User: The target is a STAS-like domain-containing protein from Ruminococcus, possibly just one domain of it: MNENTTNIIVKDYINKTQAITTADAEIIFKVISSIFDKSENVKLDFSDLNLVLSCFLNRAVGDLYGKYSNDFIKEHLSFSNVTDSDAIILKNVVDRAKDYYKDEDKAKERLKEAFNDD

The starting binder is a nanobody: EVQLVESGGGLVQAGGSLRLSCAASGRTFSLSDMGWFRQAPGKERTFVARIGLINDATYYADSVKGRFTISRDNAKNTVYLQMNSLKPEDTAIYYCAAAPLRSGLGEYQYWGQGTQVTVSS

The two are predicted to dock like this:
């Protein structure tokens, strides 16, 4: 990962070592979104976090899959300094988010097709 | 204790294809970004490709982009390198490597023994 990559140290943006609330996750989501809207890269840095909950990650990272394509996120988002336990949670969050938003898109397409058949 | 084992190397004609496999321990595979490196005789080991644990993000050296594809099979704890349009310059020992996310970006701590790829003209 290269030039034009912003290193987001989660601890520094939420001013605490516990990433547990959706309110704090909103801060991270909005910062990532502002950088993605410029088509720039983000490295999300988990240094010195003592606790990370799935609800935080769902809002901060998972919800990005509702706003940006899977290919865009693969190209522009990376992760560093993630403990073993947090990596398991984060991967589960990302995998579920991809499935959730893919299913939502299919539901929207079925509604369009139903109306067109009429 | 062996954590990464490469296979699939061999002799192939220029323009041909090979697929390398890297079998990893479940712990190493489930916690690491995975990569391929290569070392030609008398040369330094160089980066070839990487696949990220979290979102399967792929990254390639310029010299192989468009010809090589890295992928992973989570059920088999295995990483693949599909090598197409092979050139004599691709001749090297290919190494699988793992970089646990806890140890910082790009710090490959576990290495396989290597598999030889030889591309003849």
């Amino acid at each position: 990962m290269n030039e034009n990559t912003t290193n987001i140290i989660v601890k520094d943006y939420i001013n605490k070592t516990q990433a547990i609330t959706t309110a704090d996750a909103e801060i991270i989501f909005k910062v990532i979104s502002s950088i993605f809207d410029k088509s720039e890269n983000v490295k999300l840095d988990f240094s010195d976090l003592n606790l990370v909950l799935s609800c935080f990650l769902n809002r901060a990272v998972g919800d990005l899959y509702g706003k940006y394509s899977n290919d865009f996120i693969k190209e522009h988002l990376s992760f560093s300094n993630v403990t073993d336990s947090d990596a398991i949670i984060l991967k589960n969050v990302v995998d579920r988010a991809k499935d959730y938003y893919k299913d939502e898109d299919k539901a929207k397409e079925r509604l369009k097709e139903a109306f067109n058949d009429d | 204790e062996v954590q990464l084992v490469e296979s699939g190397g061999g002799l192939v004609q220029a323009g041909g294809s090979l697929r390398l496999s890297c079998a990893a321990s479940g712990r190493t595979f489930s916690l690491s970004d995975m990569g391929w490196f290569r070392q030609a005789p008398g040369k330094e080991r160089t980066f070839v490709a990487r696949i990220g644990l979290i979102n399967d993000a792929t990254y390639y050296a310029d010299s192989v982009k468009g010809r090589f594809t890295i992928s992973r099979d989570n059920a088999k704890n295995t990483v693949y390198l599909q090598m197409n349009s092979l050139k004599p310059e691709d001749t090297a020992i290919y190494y699988c490597a793992a970089a646990p996310l806890r140890s910082g970006l790009g710090e490959y701590q576990y290495w396989g023994q290597g598999t030889q790829v030889t591309v003849s003209s």

Where do they meet?

Expert: On a patch of helices, strands and a loop. Numbering is sequential along each chain, not by antibody convention. In the binder's CDR2, Ile54 nestles among target Phe79, Leu90, Lys91 and Val94, while Leu53 and Ala57 lean on target Lys91 and Lys74 respectively. Binder Asn55 hydrogen-bonds to target Leu77. In CDR3, Leu101 and Arg102 pair their backbone with the target loop at Asn81 and Val82. Target Asp84 forms a salt bridge with Arg102 and touches Leu31 of CDR1. The structures, and every verdict of stronger, weaker or similar binding, are computed rather than measured.

User: With the starting design as the incumbent, what does Leu53Glu + Arg102Asn do?

Expert: Predicted binding is reduced. Leu53 rests against target Lys91, and Arg102 pairs with target Asp84. Glutamate might suit a nearby lysine, but asparagine gives up the positive charge facing the aspartate. The variant has no reliable modelled placement, so its contacts are unknown.

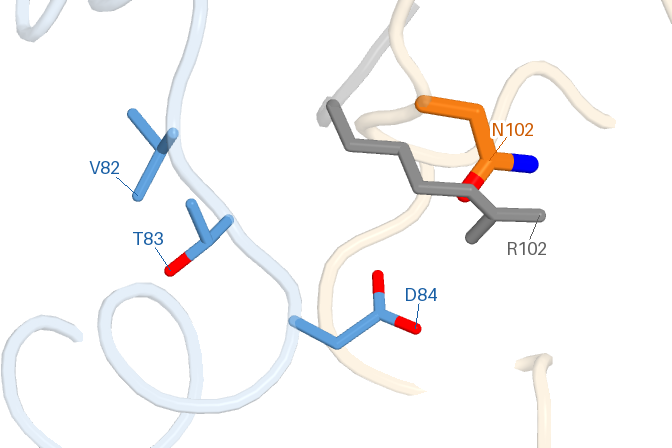
Arg102Asn overlaid on the earlier pose, with the old side chain gray, the new one orange, and target Val82, Thr83 and Asp84 blue. Here and below, any dashes link polar atoms that lie close in one sampled model; a bond that most other predictions lack is treated as absent in the text.

User: What about Leu53Glu + Leu101Ile?

Expert: This pair is predicted to diminish binding, and no dependable pose emerges. Leu101 lies against target Val82 and bonds to that loop's backbone. Isoleucine branches nearer the main chain and could disturb the pairing, though the glutamate may be responsible instead.

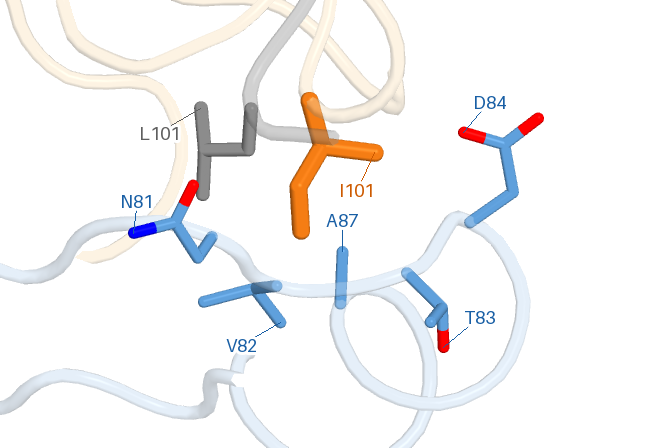
Leu101Ile overlaid on the earlier pose, beside target Asn81, Val82 and Ala87.

User: And Asn55Tyr + Tyr59Gln, both in CDR2?

Expert: Predicted binding falls. Asn55 bonds to the backbone of target Leu77, whereas Tyr59 only grazes target Met1. A bulky ring may fit poorly where the small amide sits, but the variant's placement is too uncertain to tell.

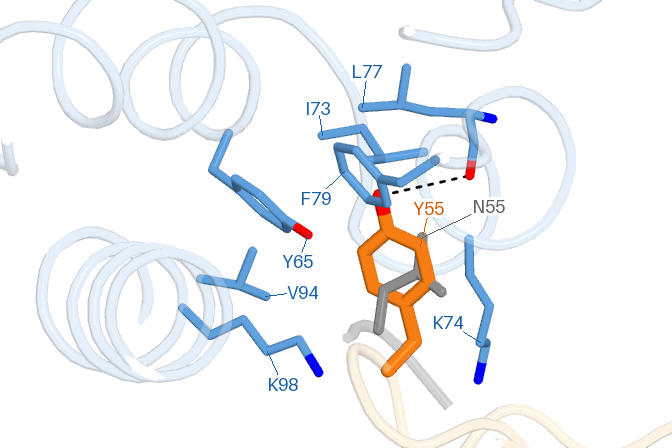
Asn55Tyr near target Lys74, Leu77 and Phe79.

User: How does Ile54Val + Leu101Ser fare?

Expert: It is predicted to diminish binding. Valine offers less surface to the target patch around Phe79 and Leu90, and serine removes the hydrophobic bulk facing target Val82. Lost packing is a plausible cause, with no trustworthy pose to confirm it.

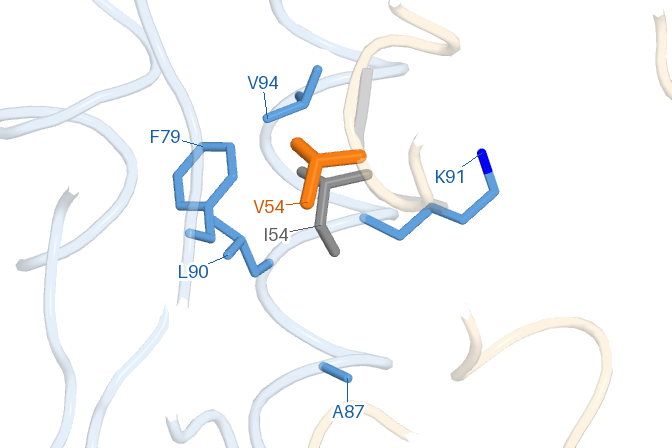
Ile54Val overlaid on the earlier pose, among target Phe79, Leu90, Lys91 and Val94.

User: What happens with Arg102Asn alone?

Expert: Predicted binding is reduced, so this replacement is unfavorable even without Leu53Glu. The binder's placement is unresolved, but a short, neutral amide cannot reproduce arginine's salt bridge with target Asp84, which probably explains the loss.

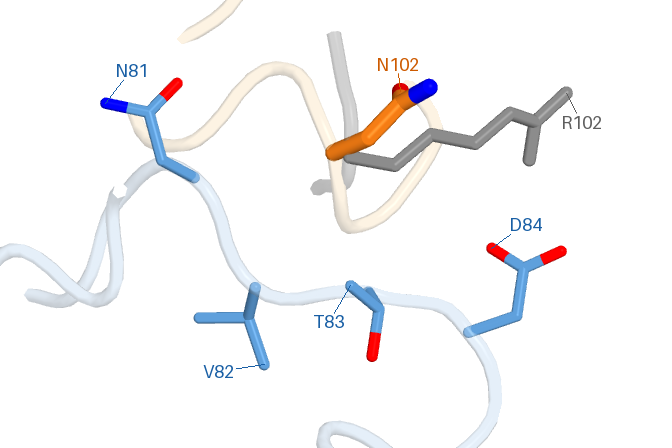
Arg102Asn overlaid on the earlier pose, along target Asn81 to Asp84.

User: What about Asn55Thr + Leu105Phe?

Expert: This variant is predicted to boost binding greatly, and it becomes the incumbent. Position 55 trades its bond to target Leu77 for one from its own backbone to target Lys98. In CDR3, Leu105 only skims target Lys43, Phe79 and Ser80, whereas the broader phenylalanine settles against Lys43 and Ser78. Binder Asp56 also gains salt bridges with target Lys91 and Lys98, suggesting that CDR2 sits better against this positively charged helix. Neither replacement can be credited separately.

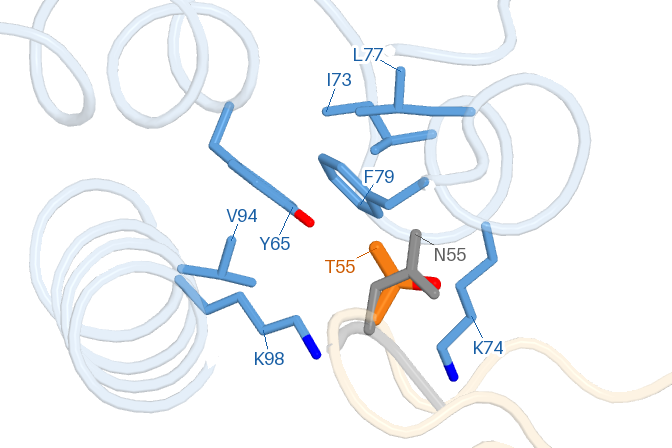
Asn55Thr near target Lys74, Leu77 and Lys98.

User: From there, what does Ser103Gly do?

Expert: Predicted binding is essentially unchanged, so the incumbent keeps serine. Either residue at this CDR3 position makes a main-chain hydrogen bond with the backbone of target Asn81, which requires no side chain. Binder Phe105 loses its contact with target Lys43 at no evident cost.

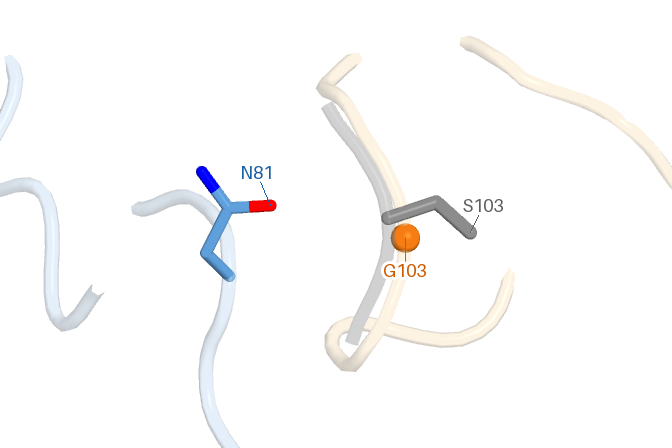
Ser103Gly beside target Asn81.

User: And Leu101Ile + Phe105Leu?

Expert: Predicted binding is sharply reduced, with no credible pose. The reversion removes the ring lying against target Lys43 and Ser78, while isoleucine reshapes the side chain next to target Val82. Either could contribute.

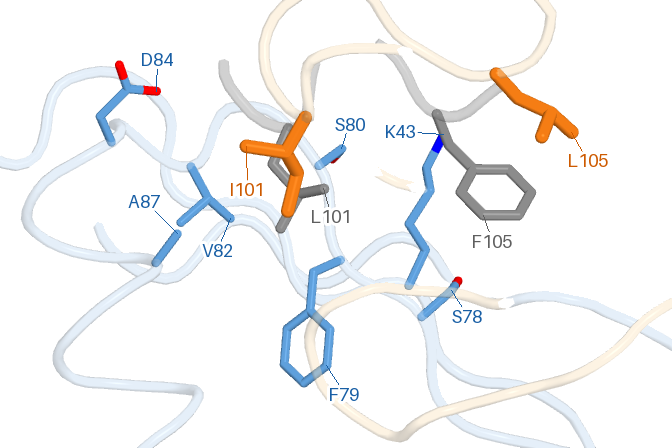
Leu101Ile + Phe105Leu with target Lys43, Ser78, Phe79 and Val82.

User: How about Ile54Leu + Leu101Ser?

Expert: The pair is predicted to diminish binding greatly. Leucine retains the hydrophobic character facing target Phe79, Leu90 and Val94 but branches differently, and serine offers little to target Val82. The complex is too uncertain to show which matters more.

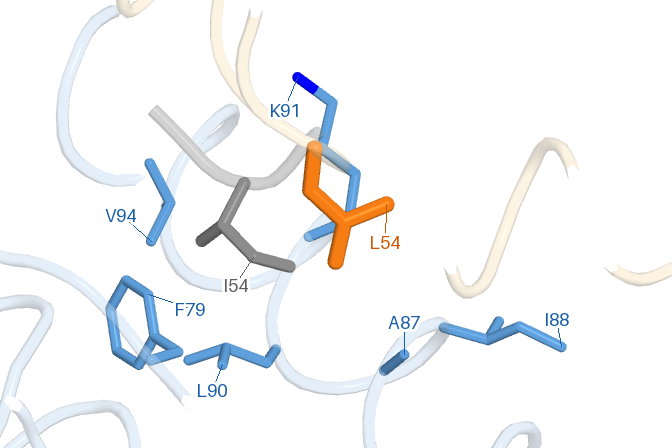
Ile54Leu overlaid on the earlier pose, among target Phe79, Leu90, Lys91 and Val94.

User: What comes of Leu31Ile + Thr55Ile?

Expert: A large drop in predicted binding, without a settled pose. Leu31 touches target Asp84, and Thr55 bonds through its backbone to target Lys98. Isoleucine changes the branching at the first position and replaces a hydroxyl with hydrocarbon at the second, possibly unsettling either loop.

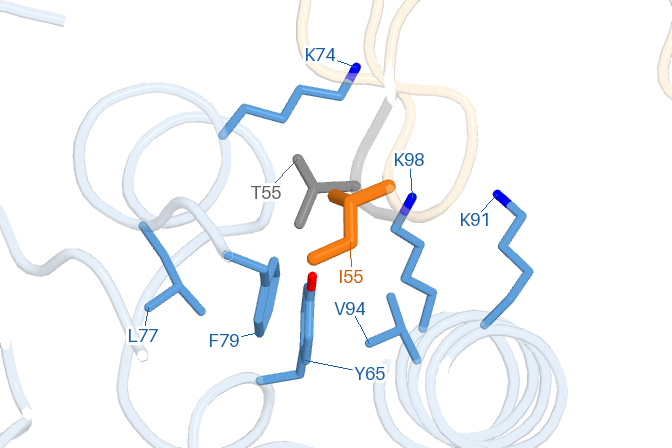
Thr55Ile overlaid on the earlier pose, near target Lys74, Leu77 and Lys98.

User: And Thr55Ile + Phe105His?

Expert: Predicted binding is greatly reduced. Ile55 finds contacts with target Lys74, Leu77 and Phe79, and binder Ile54 adds one with target Ala87. However, target Lys98 loses both its hydrogen bond with position 55 and its salt bridge with Asp56. The backbone bonds from binder Ile54 to target Lys91 and binder Ser103 to target Asn81 also disappear, and His105 makes no lasting contact. The extra packing apparently cannot repay these losses.

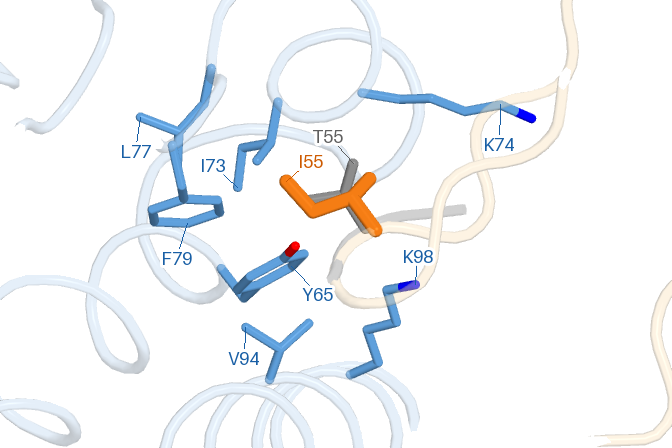
Thr55Ile with target Lys74, Leu77, Phe79 and Lys98.

User: What does Asp56Tyr + Arg102Val do?

Expert: It is predicted to diminish binding severely. Asp56 pairs with target Lys91 and Lys98, and Arg102 with target Asp84. No reliable pose is available, but neutral side chains cannot form these salt bridges, so lost charge pairing is a likely cause.

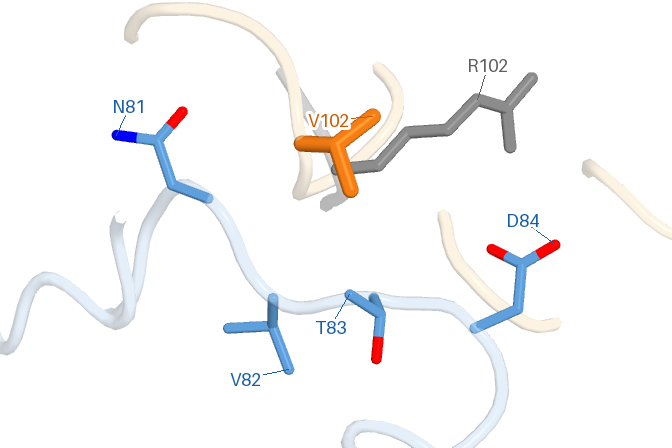
Arg102Val overlaid on the earlier pose, along target Asn81 to Asp84.

User: How does Leu101Phe + Phe105Leu compare?

Expert: Predicted binding is much weaker, and the binder's position is uncertain. A ring at 101 may crowd the backbone pairing beside target Val82, while leucine at 105 may cover target Lys43 and Ser78 less well. Their effects cannot be separated here.

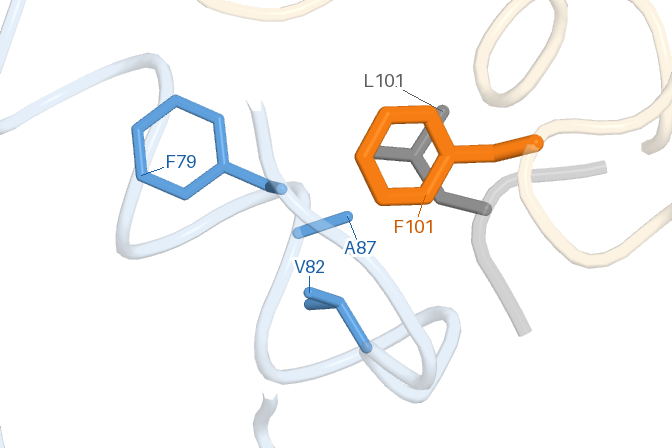
Leu101Phe near target Phe79, Val82 and Ala87.

User: What about Arg102Leu by itself?

Expert: Predicted binding is greatly reduced. Leucine keeps the backbone bond with target Val82 and rests against Thr83, but the salt bridge with Asp84 is gone. Binder Ile54 also loses its hydrogen bond to target Lys91, and binder Phe105 its contact with target Lys43. Together with Arg102Asn, this suggests that arginine's charge and reach matter beyond the backbone pairing.

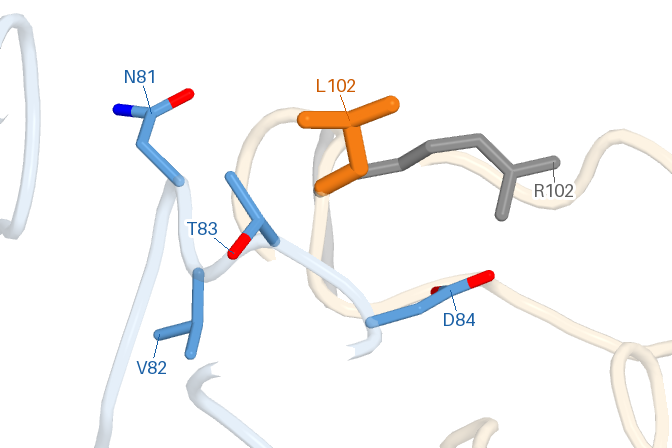
Arg102Leu beside target Val82, Thr83 and Asp84.

User: And Leu31Tyr + Tyr59Asn?

Expert: Predicted binding is improved, and both replacements join the incumbent. Tyr31 lies against target Asp84 as leucine does, and a broad ring with a polar tip may suit that charged surface better. Asn59 has no persistent contact, where tyrosine brushes target Met1. The Ile54 bond to target Lys91 and the Phe105 contact with target Lys43 vanish here too, so neither seems essential. The contacts do not reveal which replacement helps.

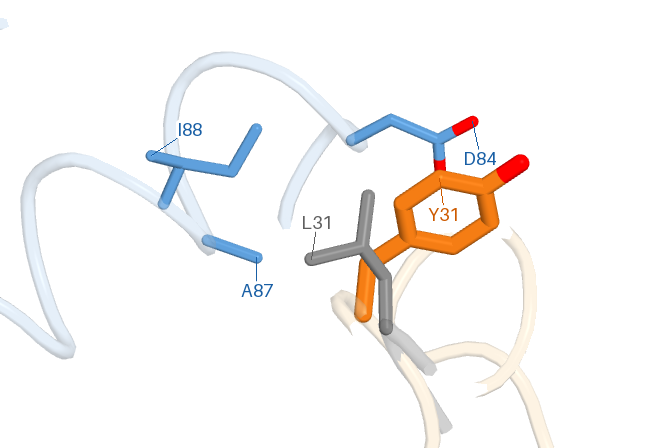
Leu31Tyr with target Asp84, Ala87 and Ile88.

User: What does Thr28Ile do in CDR1?

Expert: It is predicted to boost binding and is carried forward. Neither residue touches the target consistently. Elsewhere, framework Arg72 comes near the similarly charged target Lys91, and binder Ser103 loses its backbone bond with target Asn81. These changes do not explain the gain.

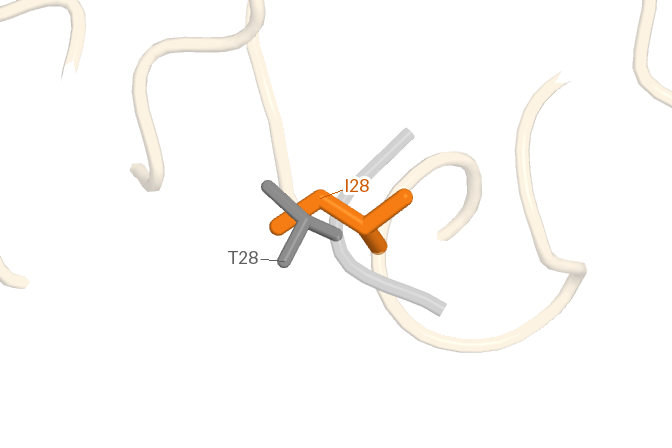
Thr28Ile, with no target residue near enough to draw.

User: How about Ile54Trp + Ser103Thr?

Expert: Predicted binding falls steeply, and the incumbent stands. Tryptophan may be too large for the space among target Phe79, Leu90, Lys91 and Val94. Ser103 now only grazes target Asn81, but without a dependable pose, a contribution from threonine cannot be excluded.

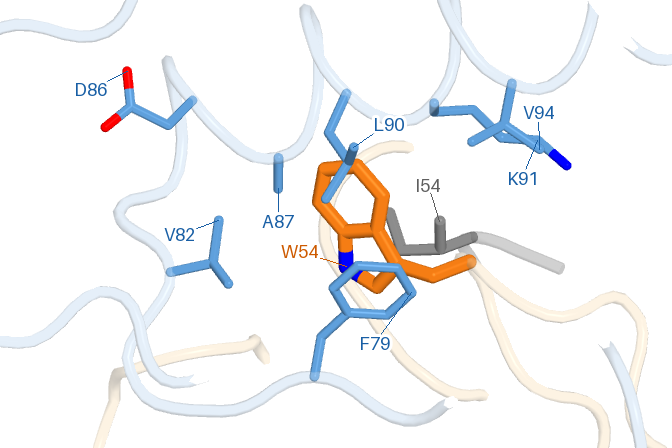
Ile54Trp overlaid on the earlier pose, among target Phe79, Leu90, Lys91 and Val94.

User: Which design comes out best overall?

Expert: The one carrying Thr28Ile + Leu31Tyr + Asn55Thr + Tyr59Asn + Leu105Phe: EVQLVESGGGLVQAGGSLRLSCAASGRIFSYSDMGWFRQAPGKERTFVARIGLITDATNYADSVKGRFTISRDNAKNTVYLQMNSLKPEDTAIYYCAAAPLRSGFGEYQYWGQGTQVTVSS

Its predicted binding is greatly improved over the start, with moderate confidence in the modelled interface.

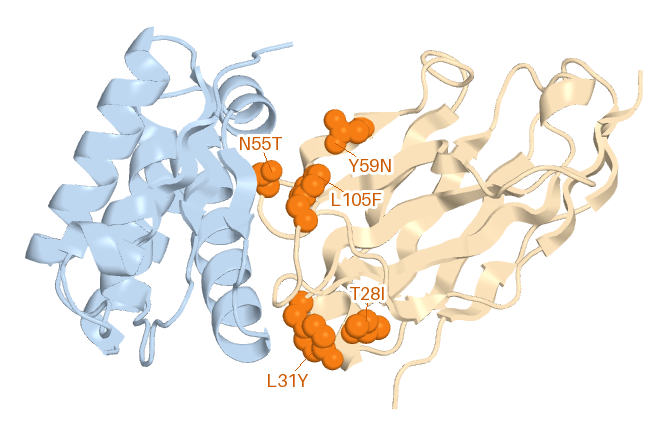
The final complex, with the target pale blue, the binder pale orange, and side chains differing from the start as orange spheres.

User: So what does this target want from a binder?

Expert: The predictions favor complementary charges around a compact hydrophobic contact. Arg102 facing target Asp84 has the clearest support, since asparagine and leucine each lower predicted binding alone. Binder Asp56 supplies the negative charge for target Lys91 and Lys98. Ile54 fills the patch formed by target Phe79, Leu90, Lys91 and Val94, while Leu101 covers target Val82 and pairs with that loop's backbone.

They also favor Thr55 together with Phe105, Tyr31 together with Asn59, and Ile28. In the final model, the small Thr55 rests against target Lys74 and the aromatic Tyr31 against target Asp84, while the other three are not among the main contacts.

They argue against removing the charge at 102, putting isoleucine or tyrosine at 55 or tyrosine at 56, and changing size or branching at 54 and 101. Except at 102, those cautions rest on paired replacements, so the blame on any one position remains tentative.